# Shaping a nanobody against a PilZ domain protein

This site on a PilZ domain-containing protein from Elstera cyanobacteriorum poses a problem of mixed chemistry. Its strands display acidic side chains, an arginine and hydrophobic residues, while a neighboring loop is largely small and polar. A binder has to accommodate both kinds of charge and compensate the polar groups it takes away from water.

Target sequence: MAFSQRATRRYAGTANTPYNRHDKRYRDPVLRLDIGGRLYDTEDWGLGGFRVAGFRAPFTVGDHIDGIILNDTGSPAGRFTVQLVSTGGADTPARFRFHQLSDAAFELLQGYVLRPQ

Starting nanobody: QVQLVESGGGLVQAGGSLRLSCAASGFLSDDYRVAWYRQAPGKEREWVAAINIKTGTIRYADSVKGRFTISRDNAKNTVYLQMNSLKPEDTAVYYCNVIEKVAPGIWERYWGQGTQVTVSA

Predicted structure:
């Protein structure tokens, strides 16, 4: 996918309100992510972010990291940036908050959210 | 450990054809994807085409759709990229890439060494 000067970047919101319906979490479909060159499947995700198990990286909580959602052939389907919120542990997934979603990434995720389950 | 060897690159005039091969070995599972990427001098590596070996699903970048065809020969564990109607802007080093599911939720990525394709006007 090529970016143009007209491509609109979208900011994922932060979930800092007590009542936050846009933070619904989905386990299906599983998203395949390239984060910092390593590949992960989501434990769950929403429009505000995602969690992955087994996260390994030279990143510190608070870091901003580029990533790519991959499609069913392992090919790039949409770019994003995230902030690492929590590295997790042996039984706890790492947590990420979306900072920016490319138009392609946003459309892909929104399409999943809007489809009948 | 997965090993990938690309071949079939070379020099060809615009409008011509080449067929690239990616021979693969050492897979732990039957759940993997094979892709072709390319990198022109001074540019970032870009995705070209991919096949999901488990499902047979195929995808192409818009810039090559209709001109390039990805295919496989399971008996030889080889994936091909047939490149037709080549243009000078297709000039690049072409890399084979594999992602393989090695356990639930765990993927490994492998790259070949690349094969040069040069398309002259």
């Amino acid at each position: 996918m090529a970016f143009s000067q007209r491509a609109t970047r979208r900011y994922a919101g932060t979930a800092n309100t007590p009542y936050n319906r846009h933070d619904k979490r989905y386990r299906d479909p599983v998203l395949r992510l390239d984060i910092g060159g390593r590949l992960y499947d989501t434990e769950d995700w929403g429009l505000g972010g995602f969690r992955v198990a087994g996260f390994r990286a030279p990143f510190t909580v608070g870091d901003h990291i580029d990533g790519i959602i991959l499609n069913d052939t392992g090919s790039p389907a949409g770019r994003f940036t995230v902030q690492l919120v929590s590295t997790g542990g042996a039984d706890t997934p790492a947590r990420f908050r979306f900072h920016q979603l490319s138009d392609a990434a946003f459309e892909l995720l929104q399409g999943y959210v809007l489809r009948p389950q | 450990q997965v090993q990938l060897v690309e071949s079939g690159g070379g020099l060809v005039q615009a409008g011509g054809s080449l067929r690239l091969s990616c021979a693969a070995s050492g897979f732990l599972s039957d759940d993997y994807r094979v892709a072709w990427y390319r990198q022109a001098p001074g540019k970032e590596r870009e995705w070209v085409a991919a096949i999901n070996i488990k499902t047979g699903t195929i995808r192409y970048a818009d810039s090559v759709k209709g001109r390039f065809t990805i295919s496989r020969d399971n008996a030889k564990n080889t994936v091909y990229l047939q490149m037709n109607s080549l243009k000078p802007e297709d000039t690049a080093v072409y890399y084979c890439n594999v992602i393989e599911k090695v356990a639930p939720g765990i993927w490994e990525r492998y790259w070949g060494q690349g094969t040069q394709v040069t398309v002259s006007a």

Every structure and outcome here comes from computed models and their comparison, not from measurement. Numbering is sequential along each chain rather than by an antibody scheme, and residues belong to the binder unless marked as the target's.

## Step 1: L28->I, R33->N, G105->N

In CDR1, L28 makes no steady contact, while R33 hydrogen-bonds to the target's D72 backbone, rests on its T73 and lies near its positively charged R32. In CDR3, G105 grazes target D41. Relative to the starting design, the trio is predicted to bind better, and all three are carried forward.

N33 hydrogen-bonds to target R32, N105 settles against target D41, and I99 reaches target G74. Replacing repulsion with a hydrogen bond plausibly helps, though this step cannot apportion credit.

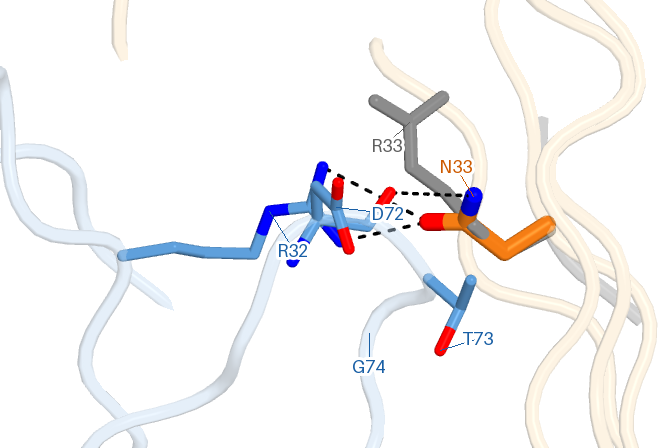
R33->N near target R32, D72 and T73, with the old side chain gray, the new one orange and target residues blue. Each close-up shows one of several predicted models, with close polar atoms joined by dashes; a bond that most other predictions lack is treated as absent in the text.

## Step 2: I51->V

I51, in CDR2, only brushes target T73. The computed verdict on shortening it is neutral, so isoleucine stays. Valine makes the same marginal contact, suggesting that the missing carbon does little at the interface.

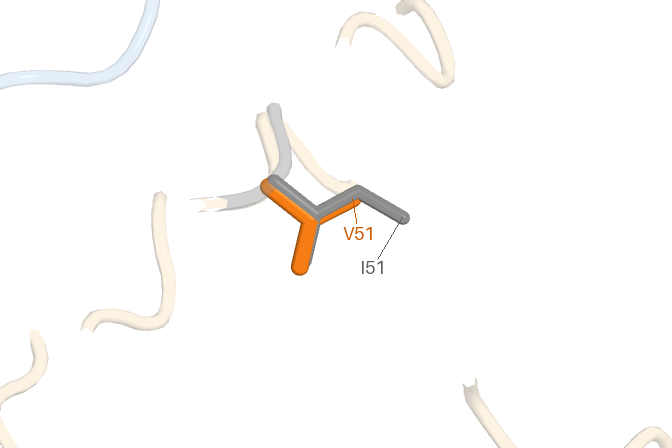
I51->V, with no target residue near enough to be drawn.

## Step 3: N33->R, V34->I, N105->G

N33 hydrogen-bonds to target R32, its CDR1 neighbor V34 has no steady contact, and N105 lies against target D41. If these substitutions were made, binding would be expected to suffer, so none is kept.

R33 again faces the like charge of target R32. I99 loses contact with target G74, and W107 stops packing against target D41. Undoing two earlier substitutions probably explains the loss, but I34 may contribute.

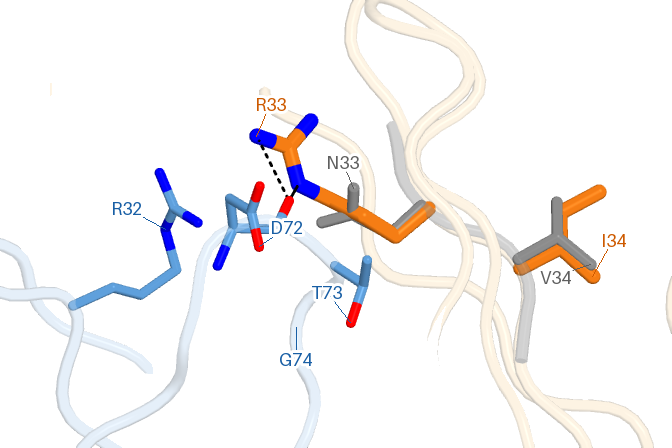
N33->R and V34->I near target R32, D72, T73 and G74.

## Step 4: N52->D

N52, in CDR2, hydrogen-bonds to the backbone of target D72. Once aspartate is in the sequence, predicted affinity is lower, and N52 stays.

D52 touches target T73 but loses the hydrogen bond, although N33 gains one to the target's G74 backbone. The two side chains are similar in shape, so the likely problem is a negative charge beside acidic target D72.

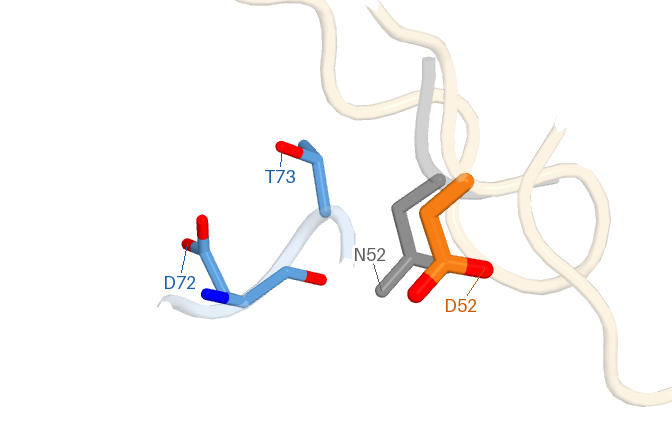
N52->D beside target D72 and T73.

## Step 5: N33->R, T57->I, N105->G

N33 bonds to target R32, T57 in CDR2 rests on target T73, and N105 meets target D41. Relative to the best design so far, this combination is predicted to bind far worse and is dropped.

No reliable complex emerges, so there are no contacts to read. The same reversions do less harm in step 3, hinting that isoleucine suits position 57 poorly, although it is never tried alone.

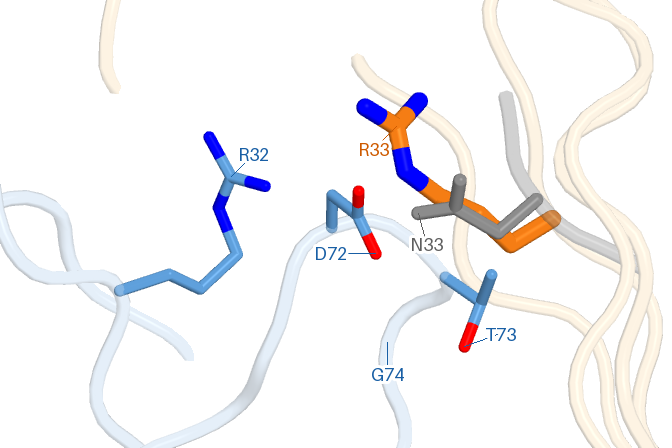
N33->R with target R32, D72, T73 and G74.

## Step 6: K101->N

K101, in CDR3, makes only glancing contact with target D41. The computed verdict is a large loss, and lysine is retained.

N101 has no steady contact, and N33 loses its hydrogen bond to target R32. Lysine may offer longer-range attraction to target D41, but the contacts hardly explain so large an effect.

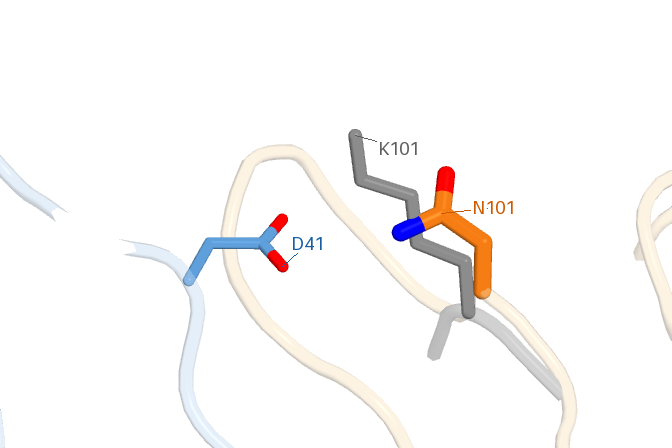
K101->N beside target D41.

## Step 7: I51->V, T57->K, W107->F

I51 grazes target T73 and T57 leans on it. W107, in CDR3, covers target R32, L39 and D41 and hydrogen-bonds to the last. If all three were replaced, modelled binding would weaken, so the set is discarded.

K57 touches target D72 and T73. F107 meets target R32, L39 and Y40 but loses the hydrogen bond. K101 gains a salt bridge to target D41 while approaching target R32, to which N33 no longer bonds. Phenylalanine's smaller ring, lacking a hydrogen-bond donor, may be responsible, but so may K57.

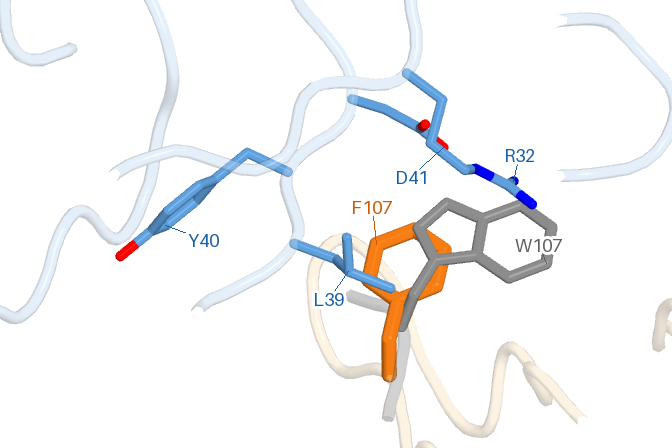
W107->F among target R32, L39, Y40 and D41.

## Step 8: A50->G

A50, in CDR2, lightly touches target T73 and S75. Once glycine replaces it, predicted affinity is higher, and this becomes the best design so far.

Y37 gains a hydrogen bond to the target's G74 backbone, K101 forms a salt bridge with target D41, and N105 bonds to that aspartate backbone to backbone. In exchange, W47 loses its hydrogen bond to target S75, and N52 and I99 come away from target T73 and G74, respectively. Removing a methyl group seems to let the whole binder settle differently.

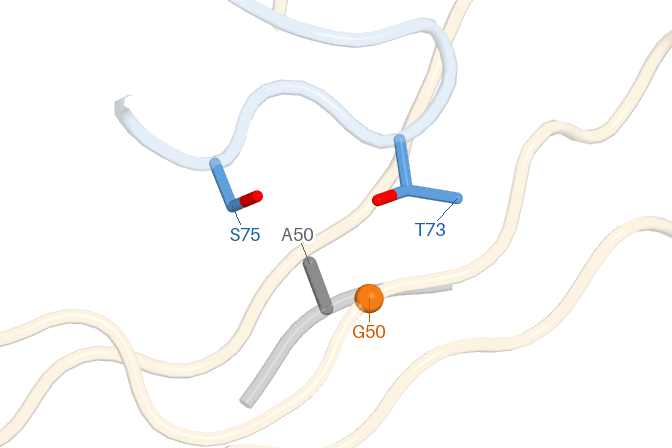
A50->G near target T73 and S75.

## Step 9: N105->G

N105 shares a backbone hydrogen bond with target D41. Relative to the best design so far, glycine here is predicted to bind worse, so asparagine remains.

The bond survives, leaving the loss unexplained by contacts. One possibility is that glycine makes CDR3 more flexible and therefore costlier to hold in its bound shape.

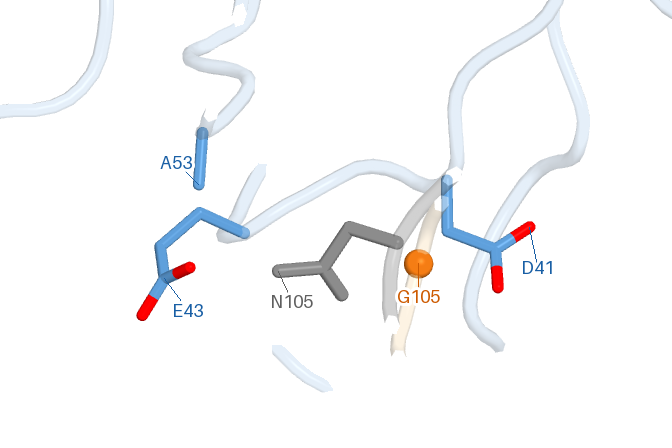
N105->G near target D41, E43 and A53.

## Step 10: I99->F

I99, in CDR3, makes a hydrophobic contact with target L39. The computed verdict on phenylalanine is a large loss, and it is rejected.

The binder can no longer be placed with confidence. A rigid aromatic ring may be too bulky for the space that isoleucine fills.

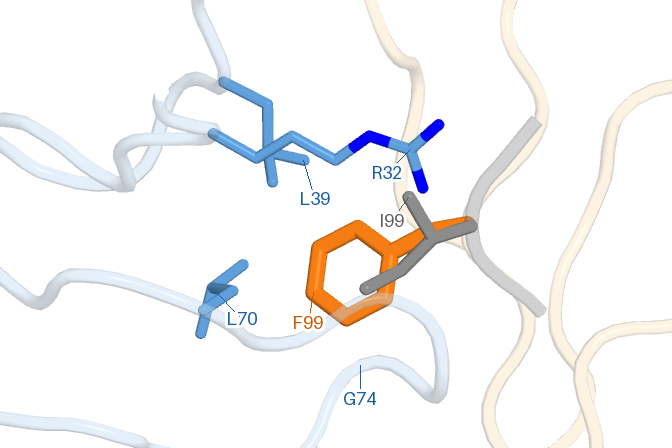
I99->F among target R32, L39, L70 and G74.

## Step 11: I51->S, T57->S, R109->M

I51 skims target T73, T57 sits against it, and R109 in CDR3 now only brushes target D34, L39 and L70. If these substitutions were made, predicted binding would be compromised, so they are left behind.

S57 hydrogen-bonds to target D72 and M109 lies against target L39, but Y37 loses its bond to target G74. That loss, or the removal of positive charge near target D34, could outweigh the new contacts. No single cause is isolated.

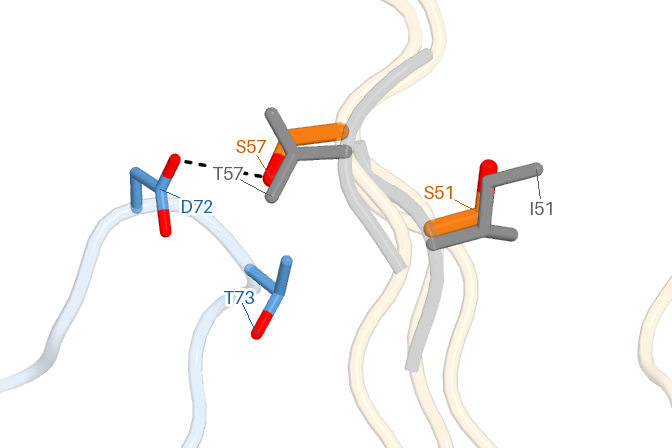
T57->S and I51->S near target D72 and T73.

## Step 12: R59->Y

R59, in CDR2, lies along target N71 and T73 and forms a salt bridge with target D72. Once tyrosine takes its place, expected affinity is lower, so arginine stays.

Y59 keeps the packing without the bridge. N33 also loses its bond to target R32, while N52 touches target D72 and R109 pairs with target D34. Leaving target D72 without a positive partner is a plausible cost.

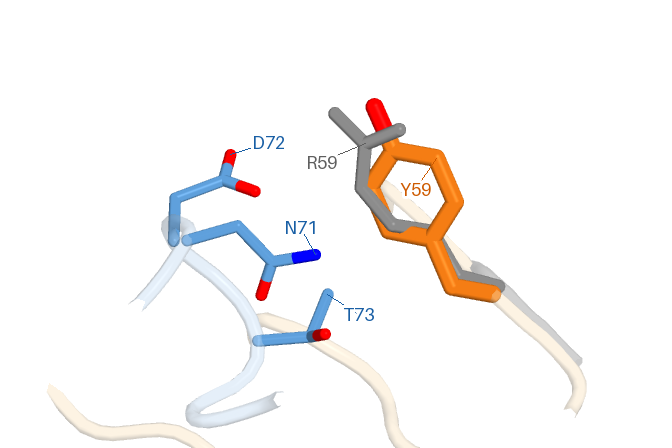
R59->Y alongside target N71, D72 and T73.

## Step 13: N52->R

N52 still hydrogen-bonds to the target's D72 backbone. Relative to the best design so far, arginine is predicted to bind better, and it is carried forward.

R52 gives up that bond and lies against target D72, despite the like charge of target R32 nearby. R109 gains a salt bridge to target D34, while Y37 loses its bond to target G74. Together with step 4, this suggests that position 52 prefers positive to negative charge, even though R52 forms no salt bridge here.

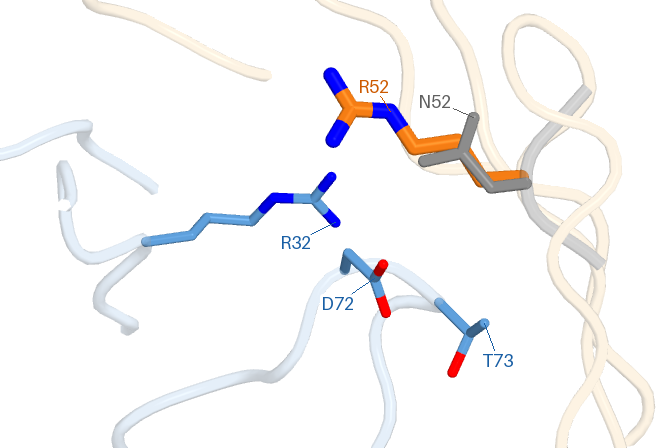
N52->R near target R32, D72 and T73.

## Step 14: T57->S, R59->D, N105->P

T57 touches target T73, R59 pairs with target D72, and N105 bonds to the target's D41 backbone. The computed verdict is a loss, and none is adopted.

S57 and R52 both engage target D72, and P105 keeps the backbone bond while touching target D41 and A53. However, D59 retains only its contact with target T73, which N33 no longer touches. An added acid near target D72 may be the problem, though the three effects cannot be separated.

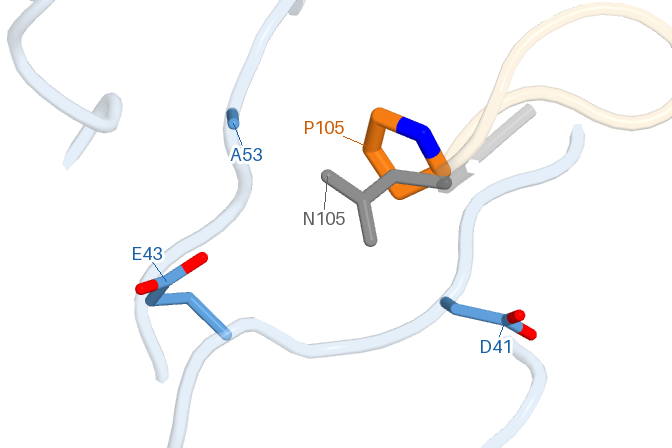
N105->P near target D41, E43 and A53.

## Step 15: I99->Y

I99 still rests against target L39. If tyrosine were put here, modelled binding would be severely compromised, so isoleucine stays.

As with phenylalanine, no dependable bound arrangement appears. Two aromatic replacements with the same result point toward limited room.

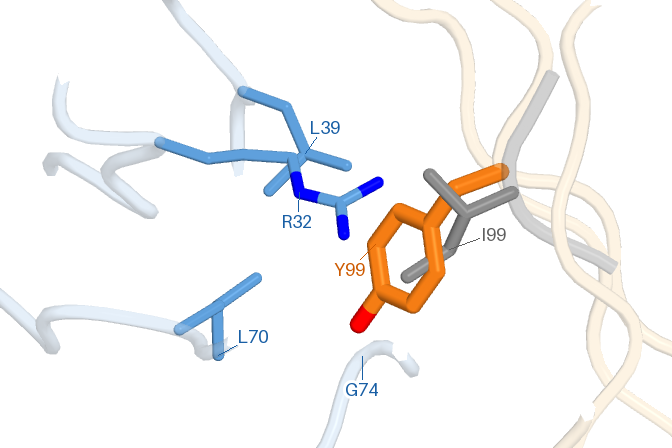
I99->Y among target R32, L39, L70 and G74.

## Step 16: R59->N

R59 contacts target N71 and T73 and bridges to target D72. Once asparagine is in the sequence, predicted affinity is essentially unchanged, and R59 is kept.

N59 touches only target T73, but R52 takes over the salt bridge. That backup is absent in step 12, which may explain why losing arginine matters there and is tolerated here.

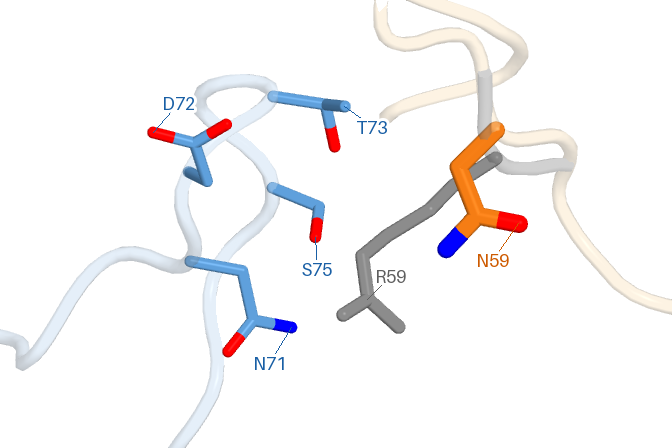
R59->N near target N71, D72, T73 and S75.

## Step 17: I99->V

I99, the hydrophobic partner of target L39, is shortened by one carbon. Relative to the best design so far, valine is predicted to bind worse and is not kept.

V99 still meets target L39, so no lost contact accounts for the result. The smaller side chain probably fills the space less completely.

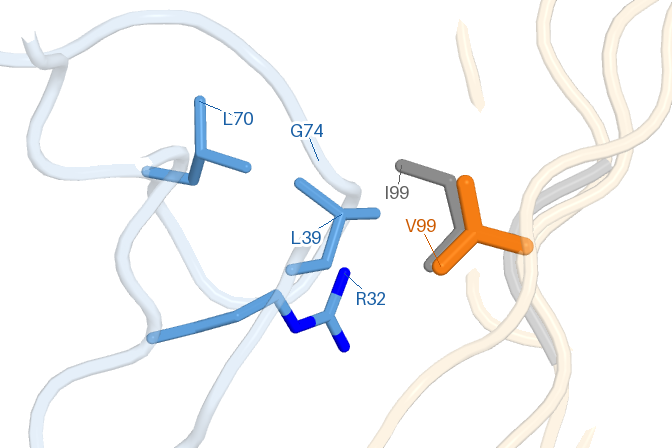
I99->V among target R32, L39, L70 and G74.

## The resulting design

The best design overall is the one from step 13, carrying L28->I, R33->N, A50->G, N52->R and G105->N. It is predicted to bind far better than the starting nanobody, with a confidently modelled interface.

Final sequence: QVQLVESGGGLVQAGGSLRLSCAASGFISDDYNVAWYRQAPGKEREWVAGIRIKTGTIRYADSVKGRFTISRDNAKNTVYLQMNSLKPEDTAVYYCNVIEKVAPNIWERYWGQGTQVTVSA

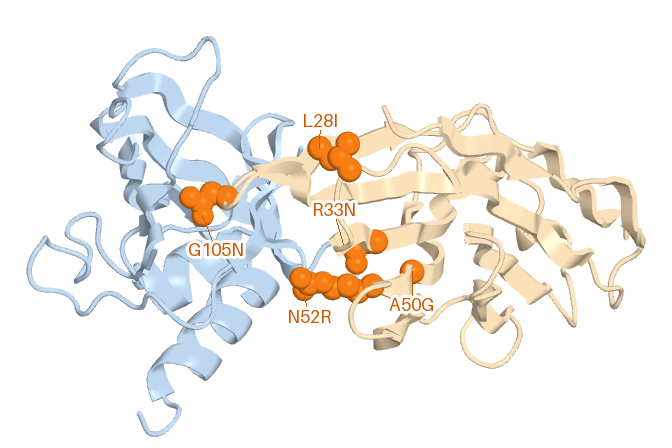
The final complex, with the target pale blue, the binder pale orange and side chains that differ from the start as orange spheres.

## What this target wants from a binder

Along the target's strands, the predictions favor a hydrophobic contact with polar support. I99 and W107 cover target L39, and isoleucine outperforms both smaller and aromatic replacements at 99. K101 and R109 supply positive partners for target D41 and D34, and asparagine is preferred to glycine at 105. The case for W107 and R109 is less direct, since neither is changed alone.

Around the target's loop, the predictions favor glycine at 50, arginine at 52 and a salt bridge to target D72 from position 59 or 52. T57 rests on target T73 and framework W47 on target S75 and P76, while neutral N33 offers target R32 a hydrogen bond.

The predictions argue against an aromatic ring at 99, an acid at 52 and loss of the lysine at 101, and they suggest that target D72 should not be left without a positive partner.